A largely helical protein surface commits most of its backbone to internal hydrogen bonds, so a binder must fit among side chains while compensating the polar groups it strips of water. This problem was posed for an antibody Fv by an ABM domain-containing protein from Vibrionaceae. All structures and effects were computed rather than measured.

Target: MLSVVAFITPKSEFYAECKQKAEGILTATRGEAGCLRFELYENKAKDQLILVENWVDQAALDEHYSQPYITPIFEFYKTALTQEPQIHKMINVEG

Starting Fv: VH: QVQLQESGPGLVKPSETLSLTCTVSGSSISKYLFHWVRQPPGKGLEGLGVIGVGGSTNYNSALMSRVTISKDNSKSQVSLKMSSLTAADTAVYYCARGDTKTLKEVWGQGTTVTVSS VL: DIQMTQSPSSLSASLGDRVTISCSASQGINEFVNWYQQKPDGTVKLLIYYANKLQSGVPSRFSGSGSGTDYTLTISSLQPEDIATYYCQQYLIKPYTFGGGTKLEIK

Backbone model:
């Protein structure tokens, strides 16, 4: 299982559209065979979007990035964010 | 220049299995997704299914029990198999390649399949 | 599966006319709509992707618009070579589905 958190920091004038584009793929992404979790959050200040994801493995995540509905979102984000999405692949620290 | 060519039997009997091949020239196929789409005589386009870049498949829900799509990257071929044919499966069958990075598509010219006794 | 309802099913127009074709999805598809042209000889080409992006080599008289569930293909000035059947397709929720088609003829 691959766990991912992604931080998306829109320019203020694009926040609503960045959020709408991420919301628009939630159902499609959750329908991907290798998707175990895909949840969109915003922080309380409403200036950052956060995706919390679990994938079966790296191949499942690669398949996700190869979906036709991902490309237009990433193209829009190139101009709409203050920085590139901050994507962190994580390993569970079991206690 | 990329070209897609569908091939297979033109006439097939009811209850048999249809086997079609889409051969891709001018490009490898490993980084692309592919669709199979059919068109019964006098009717519109109907998607049969898609095979993704990594090989995952999704099928038309009405046909999913009868349809299998696969791709062979080494031969630059995408295949369609459809079992339990009836006359309603008579159609022109197209394959199409999707580039998920550019969203451009290339379509084959289609191949006619007739299901008849 | 997402139903794509296309209207009209057929349309006659004069050369130079502005032609509009509509497509409605059974649920929101967030601009993930393609428009295809199928010539009388059966040749299929992608015209518009992502609701409003023009595929390379497609004349600028073609345009797309819409959001949510409702989408439109427009030909600003109808030309003789635009005689074809036009299909919308959604590509957000698998399986991807087509509209029923709009056959365009010249008066």
């Amino acid at each position: 299982m691959l766990s991912v958190v992604a931080f998306i920091t829109p320019k203020s004038e694009f926040y609503a559209e960045c959020k709408q584009k991420a919301e628009g793929i939630l159902t499609a992404t959750r329908g991907e065979a290798g998707c175990l979790r895909f949840e969109l959050y915003e922080n309380k200040a409403k200036d950052q979007l956060i995706l919390v994801e679990n994938w079966v493995d790296q191949a499942a995540l690669d398949e996700h990035y190869s979906q036709p509905y991902i490309t237009p979102i990433f193209e829009f984000y190139k101009t709409a964010l203050t920085q590139e999405p901050q994507i962190h692949k994580m390993i569970n620290v079991e206690g | 220049q990329v070209q897609l060519q569908e091939s297979g039997p033109g006439l097939v009997k009811p209850s048999e299995t249809l086997s079609l091949t889409c051969t891709v020239s001018g490009s490898s196929i490993s980084k692309y997704l592919f669709h199979w789409v059919r068109q019964p005589p006098g009717k519109g386009l109907e998607g049969l299914g898609v095979i993704g870049v990594g090989g995952s498949t999704n099928y038309n829900s009405a046909l999913m029990s009868r349809v299998t799509i696969s791709k062979d990257n080494s031969k630059s071929q995408v295949s369609l198999k459809m079992s339990s044919l009836t006359a309603a499966d008579t159609a022109v069958y197209y394959c199409a390649r999707g580039d998920t990075k550019t969203l451009k598509e290339v379509w084959g010219q289609g191949t006619t399949v007739t299901v008849s006794s | 599966d997402i139903q794509m309802t296309q209207s009209p099913s057929s349309l006659s127009a004069s050369l130079g006319d502005r032609v509009t074709i509509s497509c409605s999805a059974s649920q929101g598809i967030n601009e993930f709509v393609n428009w295809y042209q199928q010539k009388p000889d059966g040749t299929v080409k992608l015209l518009i992707y992502y609701a409003n992006k023009l595929q390379s080599g497609v004349p600028s008289r073609f345009s797309g618009s819409g959001s949510g569930t409702d989408y439109t293909l427009t030909i600003s000035s109808l030309q003789p070579e635009d005689i074809a059947t036009y299909y919308c397709q959604q590509y957000l929720i698998k399986p991807y589905t087509f509209g029923g088609g709009t056959k365009l003829e010249i008066k």

Numbering is sequential along each chain. Binder residues are marked HC (heavy chain) or LC (light chain), and unmarked residues are the target's. Each variant was compared with the template, the best design so far.

## Variant 1

HC G54->A and K101->A were combined with LC F32->E and Y96->G. The original residues had, respectively, hydrogen-bonded to E63 through the backbone, grazed T71, packed against I25 and Y69, and touched P68. The set was predicted to be strongly unfavorable. LC E32 lost I25 and LC G96 lost P68, and this loss of aromatic packing probably outweighed a new salt bridge from LC E31 to K21.

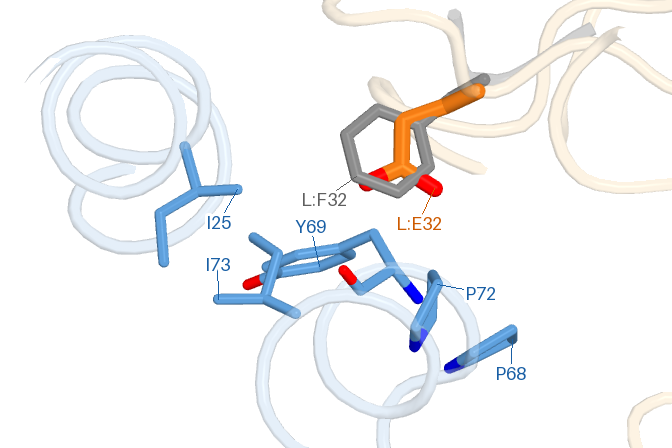
LC F32->E near I25, P68, Y69 and P72, with the old side chain gray, the new one orange and the target's residues blue. Each close-up shows one of several predicted models, with close polar atoms joined by dashes; the description keeps to bonds found in a majority of the models.

## Variant 2

HC T100->I and K101->Q accompanied LC N30->A and L92->Y. HC T100 had hydrogen-bonded to S66 and T71 and packed along S66 to P68, HC K101 had grazed T71, LC N30 had bonded to G24, and LC L92 had touched A28. The predicted result was a loss in binding relative to the template. LC Y92 gained a bond to G24, but LC A30 lost one, and HC I100, lacking a hydroxyl, gave up the S66 bond, a plausible cost.

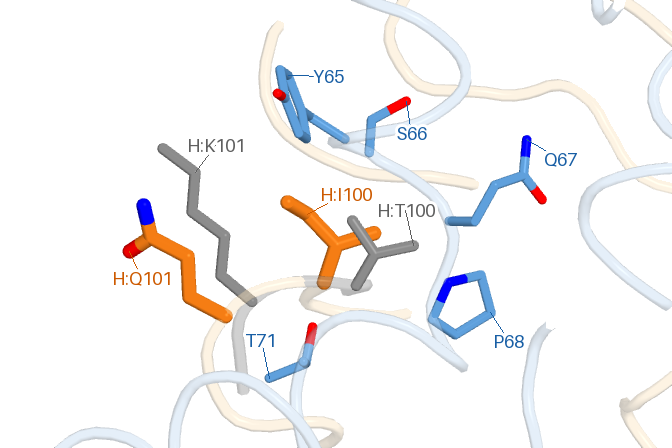
HC T100->I and K101->Q near S66, Q67, P68 and T71.

## Variant 3

HC G54->V and G98->L accompanied LC N30->E and Y91->F. HC G54 had bonded to E63, HC G98 had lacked stable contacts, LC N30 had bonded to G24, and LC Y91 had touched P68. The combination appeared beneficial to predicted binding and became the template. HC V54 packed against A59, D62 and E63, HC L98 joined LC F91 on P68, and LC E30 stayed against G24. The backbone of HC V53, G55 and A56's predecessor, S56, also bonded to E63. Added nonpolar packing and better coordination of this carboxylate may both have helped.

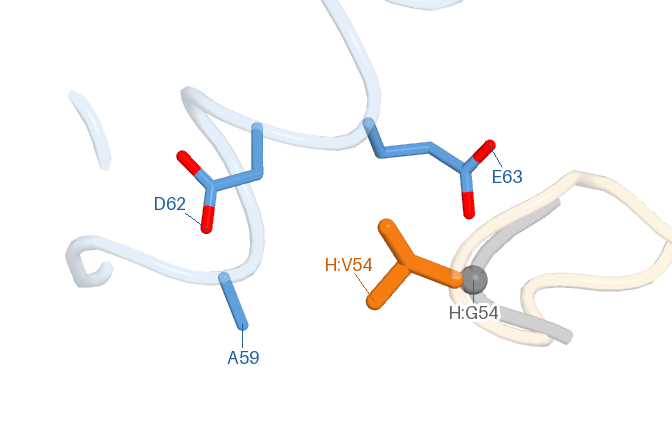
HC G54->V near A59, D62 and E63.

## Variant 4

HC G52->V and G55->L altered residues that grazed and bonded to E63, respectively. LC F32->L and Y50->L replaced rings that touched P72, the former also I25 and Y69. The predicted effect was unfavorable. HC V52 reached E63 and S66, but HC L55 lost its bond and LC L32 retained only Y69. Crowding in CDR-H2 and reduced aromatic coverage were possible causes.

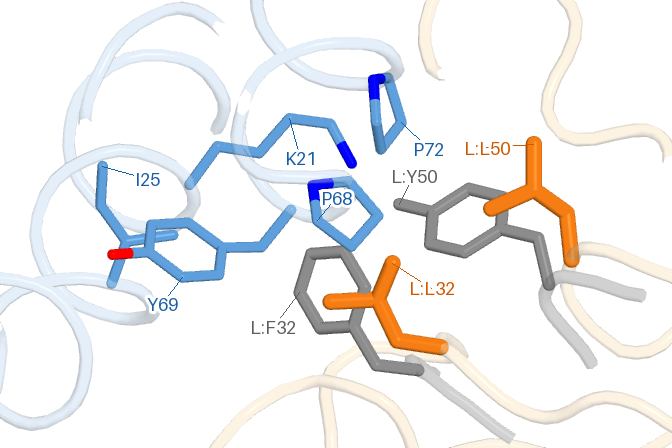
LC F32->L and Y50->L near K21, I25, Y69 and P72.

## Variant 5

HC L103->I altered a contact with P68 and P72, and LC E30->D one with G24. Predicted binding fell below that of the template. HC I103 shifted to T71, the shorter LC D30 hardly reached G24, and CDR-H2 lost backbone bonds to E63. Side-chain shape and reach apparently mattered even with chemistry conserved.

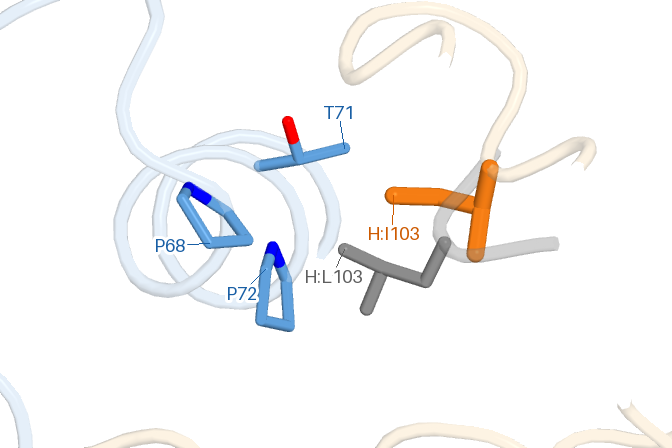
HC L103->I near P68, T71 and P72.

## Variant 6

HC S56->L replaced a residue bonded to E63 by both backbone and side chain, and LC Y50->E one packed against P72. The pair appeared highly detrimental to predicted binding. HC L56 kept only the backbone bond and packing, while LC E50 still touched P72. Bulk beside E63 or charge against proline may have been responsible.

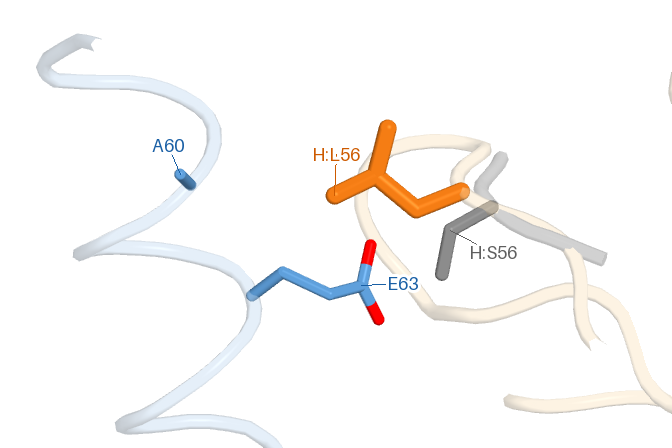
HC S56->L near A60 and E63.

## Variant 7

HC N58->K changed a residue without stable contacts, and LC K94->A one hydrogen-bonded to Q67. The predicted effect was favorable, and the variant became the template. The long HC K58 side chain bonded to the G31 backbone, while the Q67 bond disappeared. Which substitution produced the gain was unresolved.

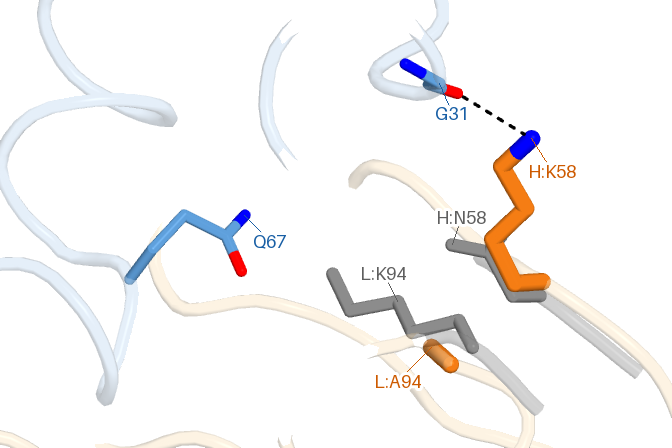
HC N58->K and LC K94->A near G31 and Q67.

## Variant 8

HC S56->A and E105->D accompanied LC Q27->N and Q55->D. HC S56 had bonded to E63, LC Q27 had grazed T27, and the others had lacked stable contacts. The result was a predicted gain in binding, and all four were carried forward. HC A56 retained the backbone bond and packing at E63, the other three made no lasting contact, and HC T100 regained packing on Q67. The serine hydroxyl seemed dispensable, but the contacts did not clearly explain the gain.

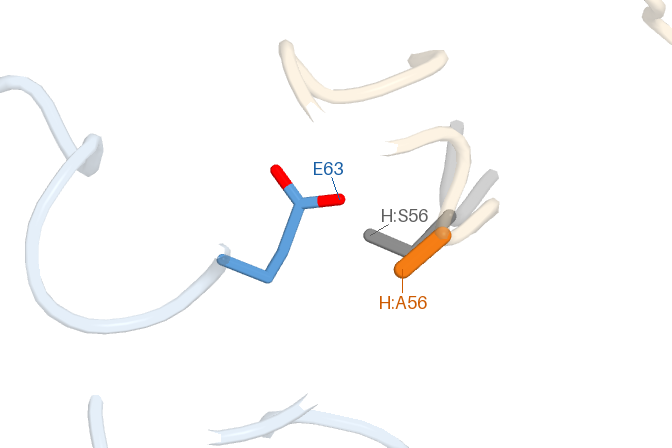
HC S56->A beside E63.

## Variant 9

HC V54->A altered a residue packed against A59, D62 and E63, and LC E30->Q one that touched G24 and now bonded to Q20. The pair appeared detrimental to predicted binding. HC A54 lost A59 and D62, and LC Q30 lost the Q20 bond, suggesting a role for valine's bulk, glutamate's charge, or both.

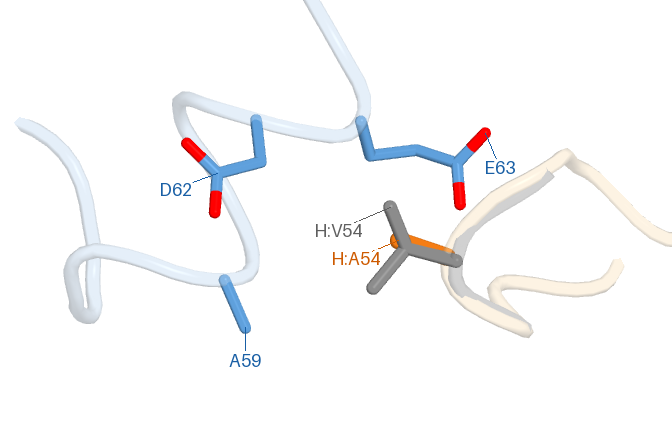
HC V54->A near A59, D62 and E63.

## Variant 10

HC V53->P, L98->V and K101->Q accompanied LC F32->Y. Respectively, the old residues had engaged E63 and S66, touched P68, grazed T71, and covered P68, Y69 and P72. The predicted effect was strongly unfavorable. HC P53, lacking an amide hydrogen, lost its E63 bond, as did HC G55. HC V98 and LC Y32 both left P68, although the latter bonded to Y69. Erosion of both contact regions probably contributed.

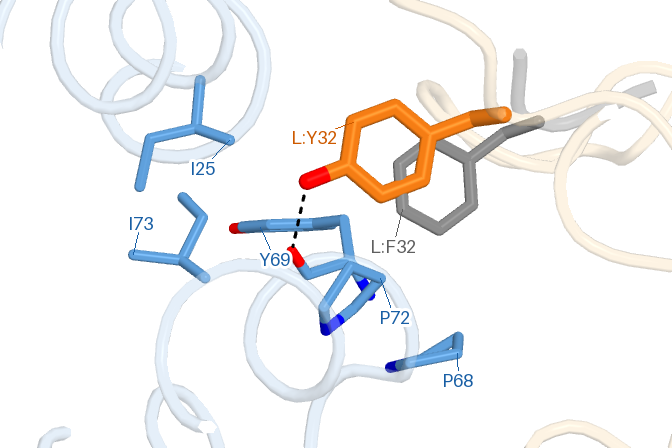
LC F32->Y near I25, P68, Y69 and P72.

## Variant 11

HC V53->P accompanied LC L92->F, I93->K and Y96->N. HC V53 had engaged E63 and S66, LC L92 A28 and Y69, and LC I93 T27 and A28, while LC Y96 had grazed P68. Predicted binding fell far below that of the template. No reliable pose emerged, so disruption of the E63 bonds or of nonpolar packing at A28 remained conjecture.

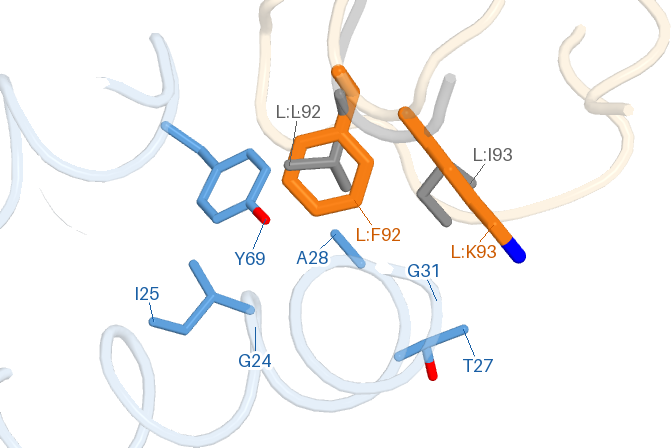
LC L92->F and I93->K near T27, A28 and Y69.

## Variant 12

HC L33->V, G55->Y and T100->V accompanied LC L92->T. In order, the old residues had grazed P68, bonded to E63, bonded to S66 and T71, and touched A28 and Y69. The set appeared highly detrimental to predicted binding. Placement on the target was uncertain, though loss of the HC T100 hydroxyl and bulk at HC position 55 were possible causes.

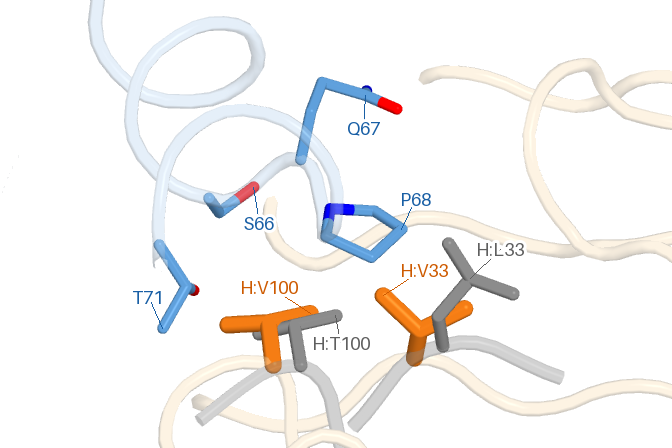
HC T100->V and L33->V near S66, Q67, P68 and T71.

## Variant 13

HC A56->T altered a residue packed against and backbone-bonded to E63, and LC E30->D one contacting Q20 and G24. The predicted effect was unfavorable. HC T56 added a side-chain bond to E63, but LC D30 lost both partners, again suggesting that aspartate was too short.

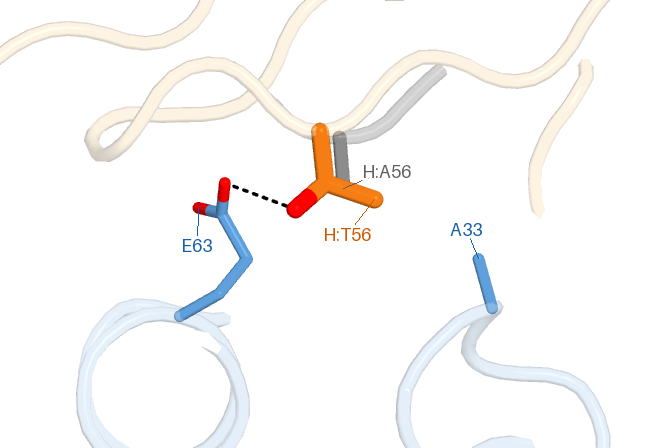
HC A56->T near A33 and E63.

## Variant 14

HC V54->I and G55->S accompanied LC E30->F and Y50->P. Both HC residues had bonded to E63, with HC V54 also covering A59 and D62. LC E30 had contacted Q20 and G24, and LC Y50 P72. The result was a large predicted loss in binding. The E63 bonds survived, but HC I54 lost A59, LC F30 lost Q20 and LC P50 lost P72, so the damage was probably distributed.

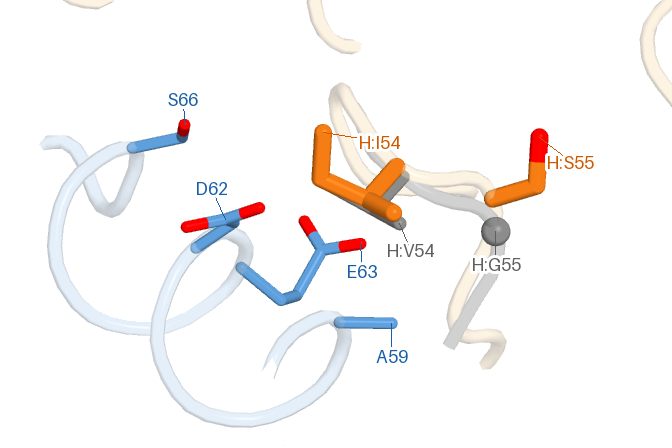
HC V54->I and G55->S near A59, D62, E63 and S66.

## Variant 15

HC K58->T replaced the residue bonded to G31, and HC K101->H one grazing T71. The pair appeared inconsequential for predicted binding, and the template was retained. HC T58 lost the bond and HC H101 remained peripheral, suggesting that the G31 bond contributed little, unless the effects cancelled.

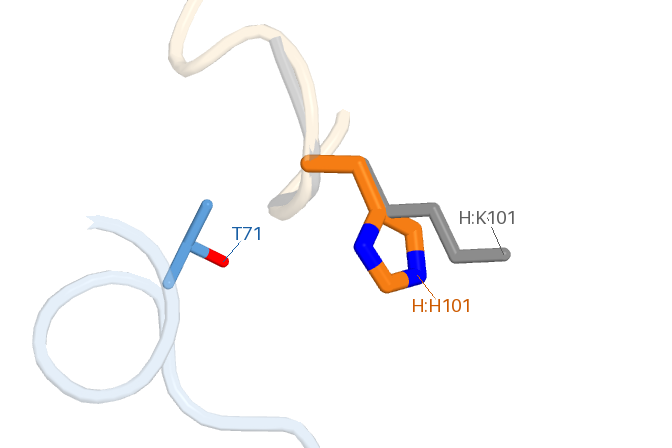
HC K101->H beside T71.

## Variant 16

HC K101->G changed a marginal contact with T71, and LC F32->E the ring covering P68, Y69 and P72. The predicted effect was strongly unfavorable. No dependable pose was obtained. A carboxylate on this nonpolar patch was the likelier cause, although glycine may also have loosened CDR-H3.

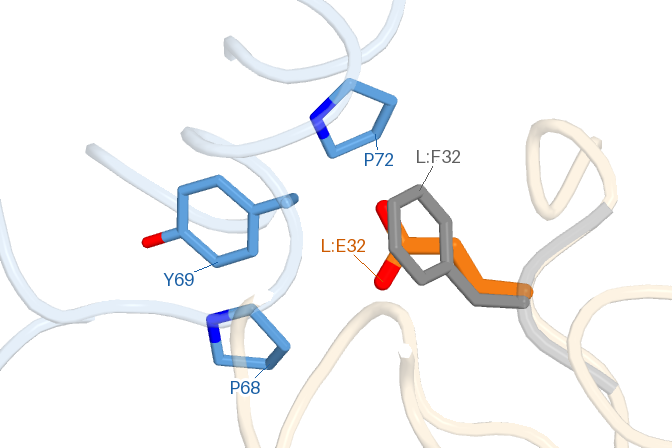
LC F32->E near P68, Y69 and P72, with the variant laid onto the template's pose.

## Variant 17

HC G55->F and L103->Y accompanied LC F32->Y and Y96->N. HC G55 had bonded to E63, HC L103 and LC F32 had packed against P68, and LC Y96 had grazed it. Predicted binding was far below that of the template. The pose was unresolved, leaving crowding near E63 and P68 a tentative explanation.

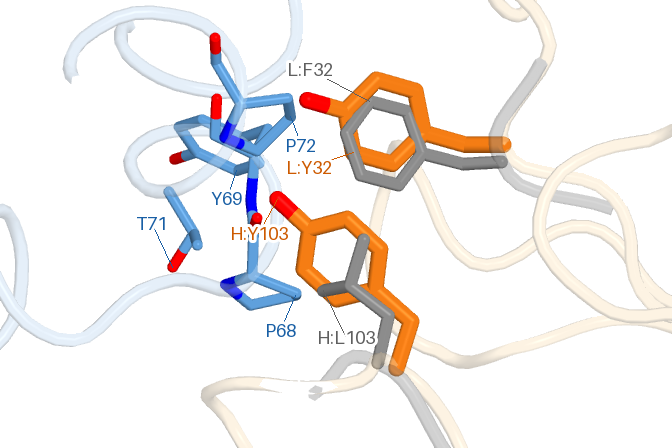
LC F32->Y and HC L103->Y near P68, Y69, T71 and P72, with the variant laid onto the template's pose.

## Final design and site preferences

Variant 8, which included the substitutions of variants 3 and 7, was best overall. It was predicted to bind far better than the starting Fv, with a confidently modelled interface.

Final Fv: VH: QVQLQESGPGLVKPSETLSLTCTVSGSSISKYLFHWVRQPPGKGLEGLGVIGVVGATKYNSALMSRVTISKDNSKSQVSLKMSSLTAADTAVYYCARLDTKTLKDVWGQGTTVTVSS VL: DIQMTQSPSSLSASLGDRVTISCSASNGIEEFVNWYQQKPDGTVKLLIYYANKLDSGVPSRFSGSGSGTDYTLTISSLQPEDIATYYCQQFLIAPYTFGGGTKLEIK

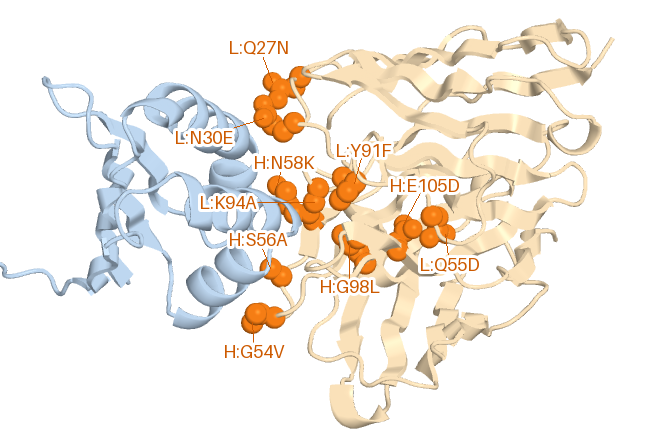
The final complex, with the target pale blue, the binder pale orange and side chains differing from the start as orange spheres.

Because substitutions were always grouped, individual preferences remained inferences. The predictions favored coordinating E63 with the backbone of HC residues 53 to 56, with valine at 54 against A59 and D62, glycine at 55 and a small residue at 56. Around P68, Y69 and P72 they favored nonpolar and aromatic coverage from HC L98 and L103 and LC F32, Y50 and F91, alongside the HC T100 hydroxyl bonded to the S66 backbone. Aliphatic LC L92 and I93 suited the patch at A28, and LC E30 had the length to reach Q20.

The predictions disfavored variants with proline at HC 53, any tested replacement of HC G55 or LC F32, a shortened acid at LC 30, or charge placed against the target's prolines.